The binder covers a face of a NIPSNAP domain-containing protein from the Asgard group, a surface made mostly of β-strands and their neighbouring loops. Leucine, valine, methionine and tyrosine side chains lie there among lysines and glutamates, and the 63-residue minibinder lays two helices across them.

Target sequence: MIYKLYKMKYKTADAVHENSYKEFDEIYKKYDVKMVGGGYNAEDHKVIYFMSVYNDEDHYKETVKKLKSDPSYVELTKKLEVDREDIKVKTLEGFDI

Starting binder: MEYEIKAKGVEFRLDSSISFESMAQQLLKIAKESGKFTLKEIATLLGYLWEAYEKKRPLKYED

Predicted starting complex, target first:
Amino acid sequence: MIYKLYKMKYKTADAVHENSYKEFDEIYKKYDVKMVGGGYNAEDHKVIYFMSVYNDEDHYKETVKKLKSDPSYVELTKKLEVDREDIKVKTLEGFDI
Amino acid sequence: MEYEIKAKGVEFRLDSSISFESMAQQLLKIAKESGKFTLKEIATLLGYLWEAYEKKRPLKYED
């Protein structure tokens, strides 16, 4: 099991609303991805952290390809991608039970 | 560099001499084994750790 930890910076503070988070979660569930969520950096609400959980790296790579073709995902991310200044991703390996 | 997190009575003391990924995995393991944290809360703590690591600043967080 792997975790993808995201750090995203936007031009607009509070760019990702609670409703968008719920919509992301619904889309990720279609691909058996658990979206963990996260929060804003307390000192800078332009910076957002998220974590998502994948079975393995192949599951991640295949999901990314599917998301790029998912009309709901594309529409949901459209404004956010225009406003995004930076995105960084780190991979963590989890202990499987 | 010292990374100290105290939350819900759990103490995370993380060693800056290892990679960020290794420290993050230690945080994740401790938090999950404690049974006191949601995954959202873990992601928030990882965000604080990541910010401190990138800015090369110590972290001393207490809830």

Every structure and binding outcome here is computed, not measured. Each candidate edits the incumbent, the best design so far, and replaces it only if predicted to be better.

## Candidate 1: Glu21Ala

Binder Glu21, in the first helix, forms a salt bridge with target Lys90 and touches target Leu92. How does Glu21Ala affect recognition of the target?

Result: Predicted recognition suffers, and the starting design stays. The candidate cannot be placed reliably on the target, so its contacts are unknown. Losing the charge pair is a plausible cause.

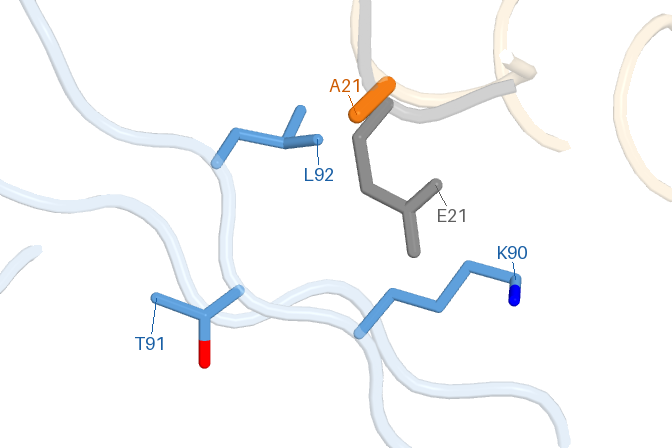
Glu21Ala beside target Lys90, Thr91 and Leu92, with the old side chain gray, the new one orange and target residues blue. The close-ups each come from a single predicted structure, whose polar contacts are dashed; some don't hold up in repeat predictions, and the text doesn't count them.

## Candidate 2: Gln25Ser and Ala43Ile

In the first helix, Gln25 touches target Leu92 and Glu93 and hydrogen-bonds to the latter's backbone. In the second, Ala43 meets target Met51. Are Gln25Ser and Ala43Ile likely to hurt the interaction?

Result: No, they are predicted to help, and both carry forward. Ser25 keeps the hydrogen bond, while Ile43 reaches target Val36, Gly37, Tyr49 and Met51. Isoleucine may fill this hydrophobic patch better, but neither edit is tested alone.

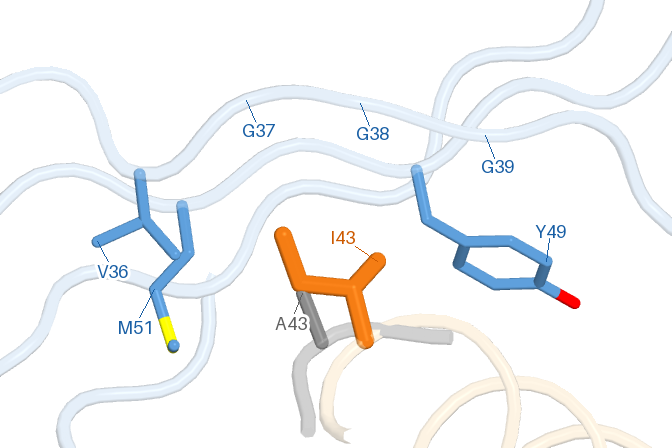
Ala43Ile with target Val36, Gly37, Gly38, Tyr49 and Met51.

## Candidate 3: Gly47Ala

Gly47, in the second helix, only grazes target Tyr49. What is the binding outcome of Gly47Ala?

Result: A predicted improvement, and Ala47 joins the incumbent. Its methyl group rests against target Tyr49, and binder Lys32 gains a hydrogen bond to target Tyr3. The added contact, or alanine's preference for helices, may contribute.

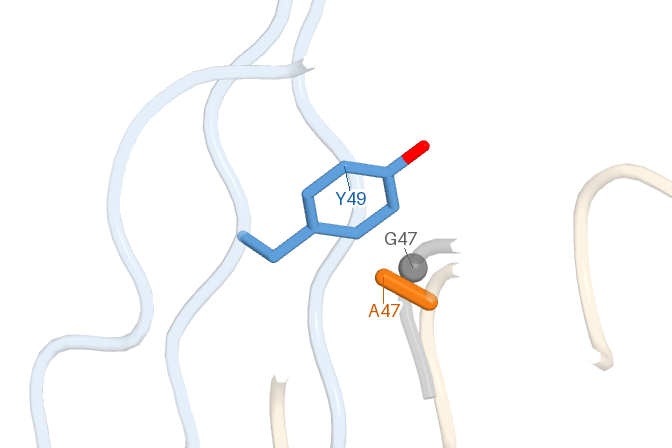
Gly47Ala beside target Tyr49.

## Candidate 4: Lys32Leu

Lys32, in the first helix, hydrogen-bonds to target Tyr3. Does Lys32Leu favour binding or disfavour it?

Result: It strongly favours predicted binding and is kept. Leu32 lies against target Gly94 and Phe95, while binder Leu28 gains contact with target Leu92 and Gly94. Covering this nonpolar patch is probably worth more than the lysine's hydrogen bond.

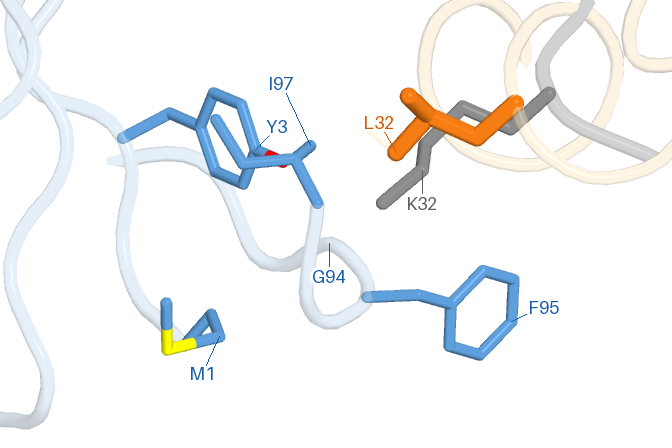
Lys32Leu with target Tyr3, Gly94, Phe95 and Ile97.

## Candidate 5: Leu46Ile

Leu46, in the second helix, touches target Leu5, Met51 and Leu92. Does Leu46Ile damage the interface?

Result: Yes, binding is predicted to suffer, so Leu46 stays. Of those partners, Ile46 keeps only Leu5, and binder Ser25 loses its hydrogen bond to target Glu93. The altered shape may shift how the first helix sits.

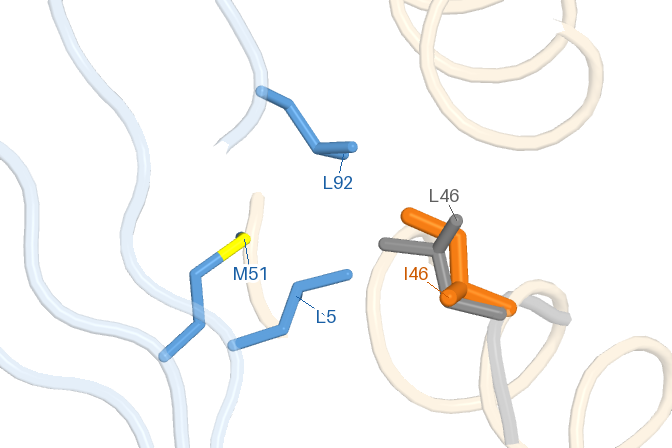
Leu46Ile among target Leu5, Met51 and Leu92.

## Candidate 6: Trp50Leu

Trp50, in the second helix, spreads over target Leu5, Tyr6, Lys7, Tyr49, Lys88 and Lys90. Would Trp50Leu be a gain or a loss?

Result: Neither, by prediction, and the incumbent stands. Leu50 keeps only target Lys7, and the salt bridge from binder Lys40 to target Glu18 disappears. The contacts do not explain why so much can go at so little cost.

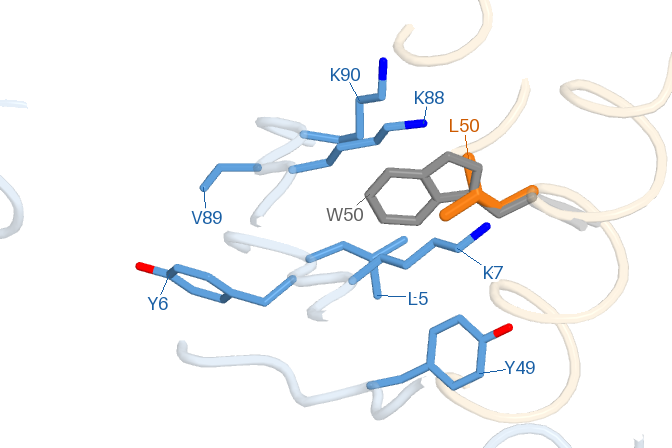
Trp50Leu with target Leu5, Lys7, Tyr49, Lys88 and Lys90.

## Candidate 7: Leu39Lys

Leu39, in the second helix, contacts target Lys34, Val36 and Ile97. What does Leu39Lys do to recognition?

Result: Predicted recognition suffers badly, and the edit is dropped. Lys39 retains only target Val36, and the first helix loses contacts with target Glu93 and Gly94. A positive charge probably fits poorly among hydrophobic side chains and beside a target lysine.

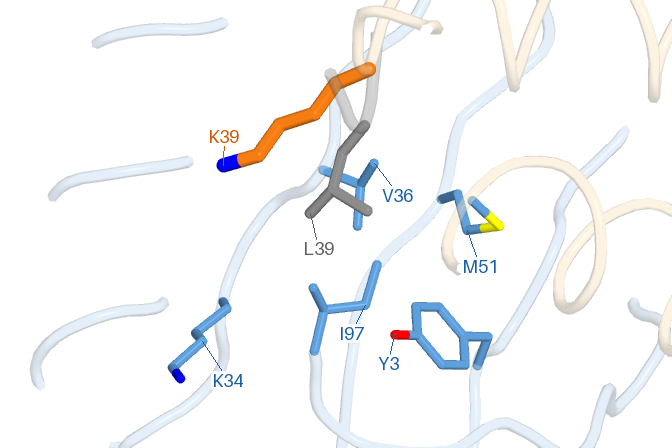
Leu39Lys near target Lys34, Val36 and Ile97.

## Candidate 8: Lys29Val and Ala47Leu

Lys29, in the first helix, runs along target Glu93, Gly94 and Phe95, forming a salt bridge with the glutamate. Ala47 touches target Tyr49. Are Lys29Val and Ala47Leu likely to hurt the interaction?

Result: Yes, severely in the prediction, and neither is kept. No dependable binding arrangement emerges. The lost salt bridge, crowding by Leu47, or both could be responsible.

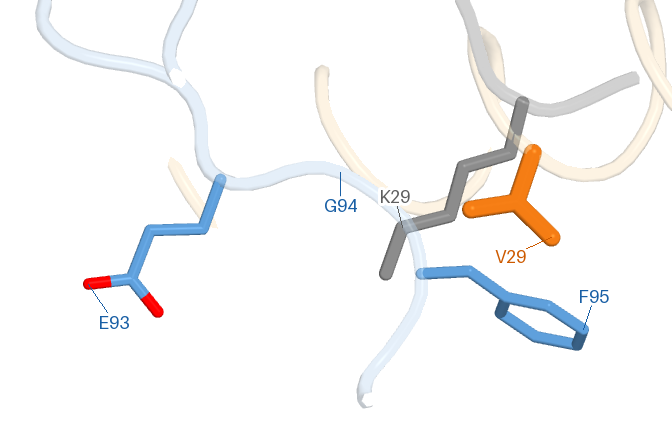
Lys29Val beside target Glu93, Gly94 and Phe95.

## Candidate 9: Leu46Phe and Lys55Pro

Leu46 sits against target Leu5, Met51 and Leu92, while Lys55, further along the second helix, forms a salt bridge with target Glu43. What is the binding outcome of Leu46Phe with Lys55Pro?

Result: A large predicted reduction, so the incumbent remains. Phe46 keeps all three partners, Pro55 makes no lasting contact, and binder Ser25 loses its hydrogen bond. Proline removes a charge and may distort the helix, but the bulkier phenylalanine could also be at fault.

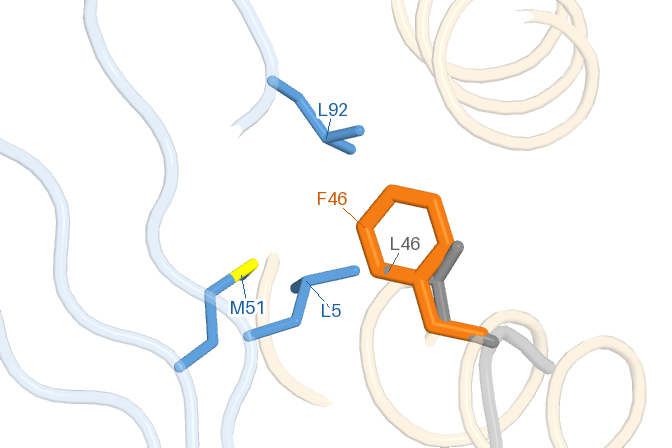
Leu46Phe among target Leu5, Met51 and Leu92.

## Candidate 10: Phe20Tyr and Leu46Thr

Phe20, in the first helix, leans on target Lys90, and Leu46 meets target Leu5, Met51 and Leu92. Do Phe20Tyr and Leu46Thr favour binding or disfavour it?

Result: Neither, the prediction suggests, and both are set aside. Tyr20 keeps its lysine contact, while Thr46 only brushes its three neighbours. Binder Leu32 and Leu39 gain target Ile97 and Tyr3 respectively, perhaps compensating. Evidently, thinner contact at position 46 is not enough to explain the isoleucine result.

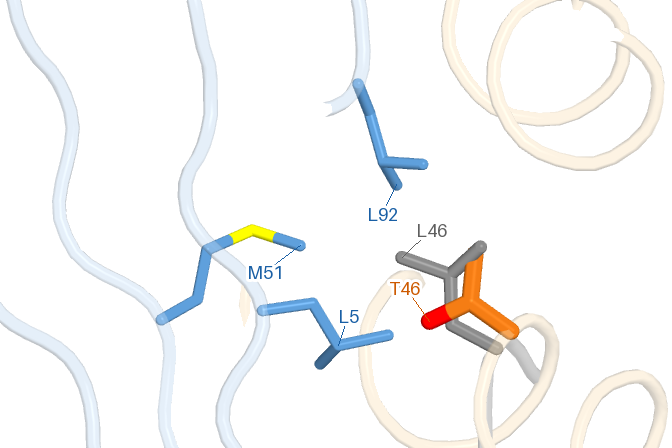
Leu46Thr among target Leu5, Met51 and Leu92.

## Candidate 11: Ala24Tyr and Trp50Leu

Ala24, in the first helix, faces target Leu92, and Trp50 covers the patch around target Lys7 and Tyr49. Do Ala24Tyr and Trp50Leu damage the interface?

Result: Yes, predicted binding suffers greatly, and the pair is discarded. The model finds no convincing placement. Because Trp50Leu alone changes little, suspicion falls on Tyr24, whose ring may not fit beside target Leu92.

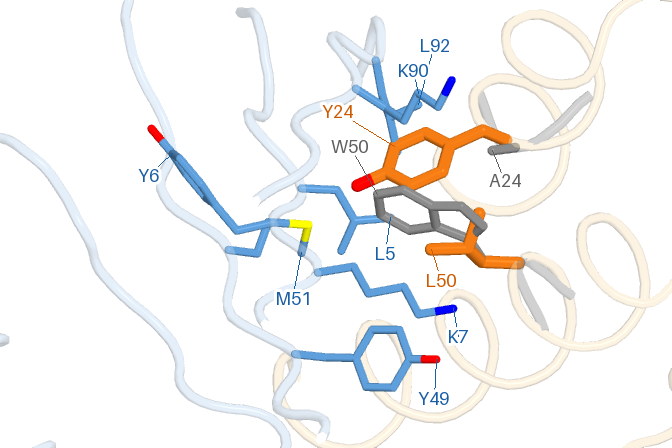
Trp50Leu and Ala24Tyr laid onto the incumbent's pose, with target Leu5, Lys7, Tyr49, Lys90 and Leu92.

## Candidate 12: Glu33Ile

Glu33, in the first helix, touches target Phe95. Would Glu33Ile be a gain or a loss?

Result: Neither is predicted, so Glu33 stays. Ile33 meets the same ring, and binder Leu32 gains target Ile97, while a few second-helix contacts fade. Extra hydrophobicity seems to add little here.

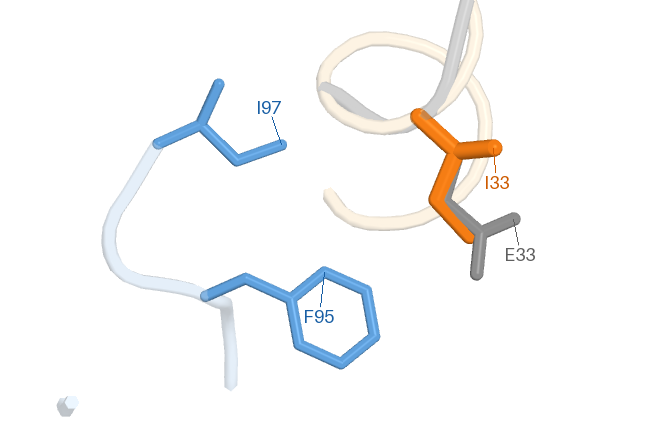
Glu33Ile near target Phe95 and Ile97.

## Candidate 13: Leu39Val

Leu39 spans target Lys34, Val36 and Ile97. How does Leu39Val affect recognition?

Result: Predicted recognition suffers, and leucine is retained. Val39 reaches only target Val36, and binder Leu28 loses target Gly94. Valine is hydrophobic but probably too short to span the site.

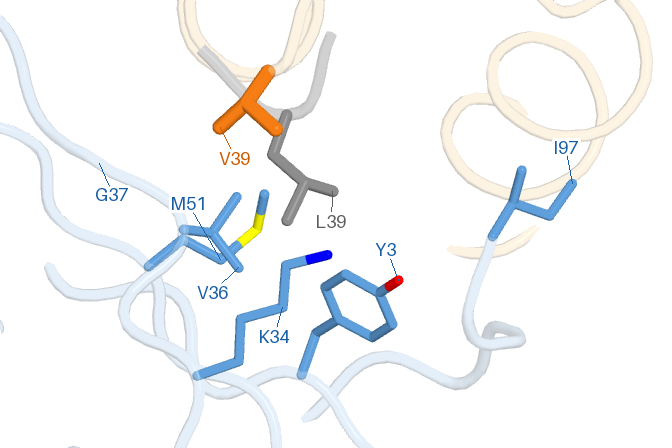
Leu39Val near target Lys34, Val36 and Ile97.

## Candidate 14: Leu39Ala

Is Leu39Ala, at the same site against target Lys34, Val36 and Ile97, likely to hurt the interaction?

Result: Yes, it is predicted to hurt, leaving the incumbent in place. Ala39 touches only target Val36, and binder Leu28 and Leu32 both lose target Gly94. The site appears to need reach as well as nonpolar character.

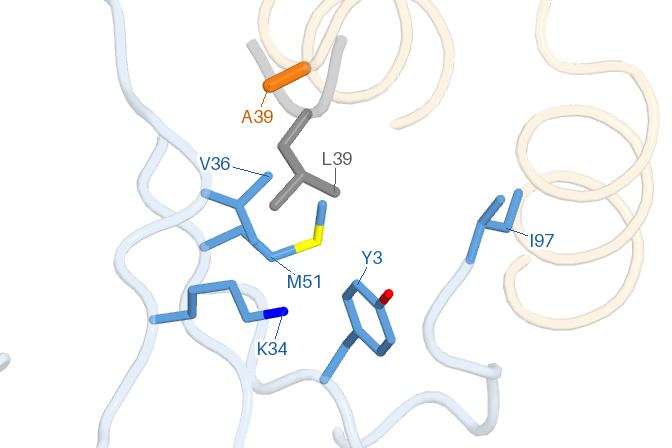
Leu39Ala near target Lys34, Val36 and Ile97.

## Candidate 15: Ala47Gly

Ala47 rests against target Tyr49. What is the binding outcome of Ala47Gly, which undoes an earlier edit?

Result: No meaningful predicted shift, and Ala47 stays. Gly47 again only skims the tyrosine. The methyl group's earlier benefit may depend on context, perhaps mattering less once binder Leu32 is present.

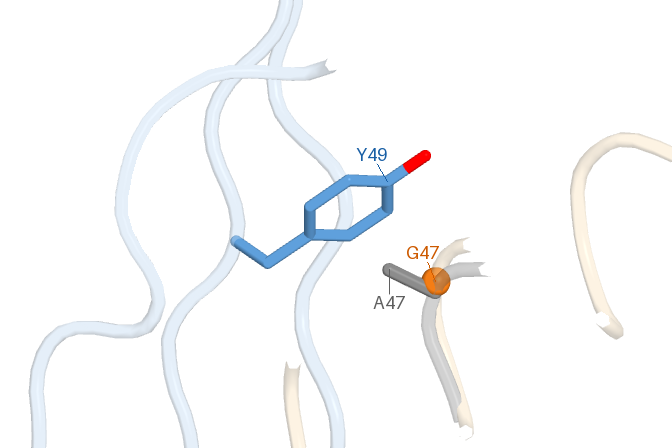
Ala47Gly beside target Tyr49.

## Candidate 16: Ser25Ala

Ser25 touches target Glu93 and hydrogen-bonds to its backbone. Does Ser25Ala favour binding or disfavour it?

Result: It disfavours predicted binding, so serine is kept. Ala25 makes only glancing contact with target Glu93 and Phe95, and binder Lys29 loses its salt bridge to that glutamate. The hydroxyl probably helps hold the first helix against this strand.

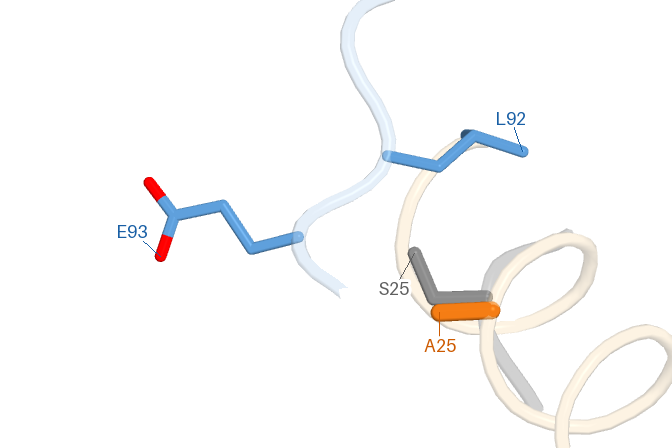
Ser25Ala beside target Leu92 and Glu93.

## What this target wants

The best design is candidate 4, carrying Gln25Ser, Lys32Leu, Ala43Ile and Gly47Ala. It is predicted to bind far better than the start, through a confidently modelled interface.

Final binder: MEYEIKAKGVEFRLDSSISFESMASQLLKIALESGKFTLKEIITLLAYLWEAYEKKRPLKYED

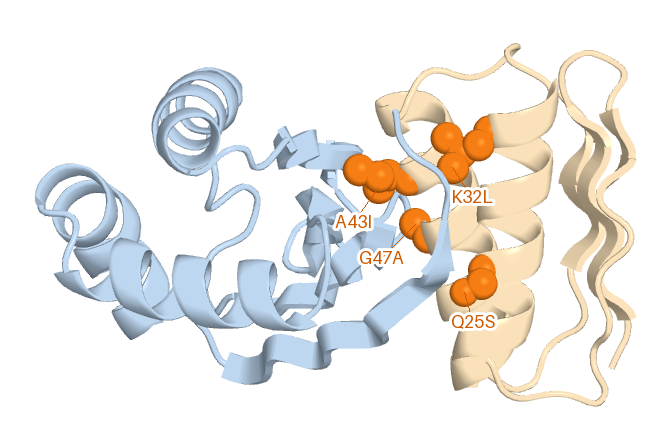
The final complex, with the target pale blue, the binder pale orange and side chains that differ from the start as orange spheres.

The predictions favour leucine at binder position 32, over target Gly94 and Phe95, and at 39, spanning target Lys34, Val36 and Ile97. Ile43 suits the patch around target Val36 and Met51, though it shares its credit with Ser25. Leucine is the safest choice at 46, where isoleucine fares worse and threonine is tolerated alongside Tyr20.

Among polar contacts, they favour a glutamate at binder position 21 for target Lys90 and a hydrogen-bonding side chain at 25 for the backbone of target Glu93. Keeping binder Lys29 and Lys55 opposite target Glu93 and Glu43 is prudent, though neither is tested alone. Binder positions 33 and 50 tolerate the substitutions tried singly, despite Trp50's broad footprint.

The predictions argue against lysine or a shorter side chain at binder position 39, and probably against bulk at 24. Leucine at 47, phenylalanine at 46 and proline at 55 also warrant caution, although each appears only as part of a losing pair.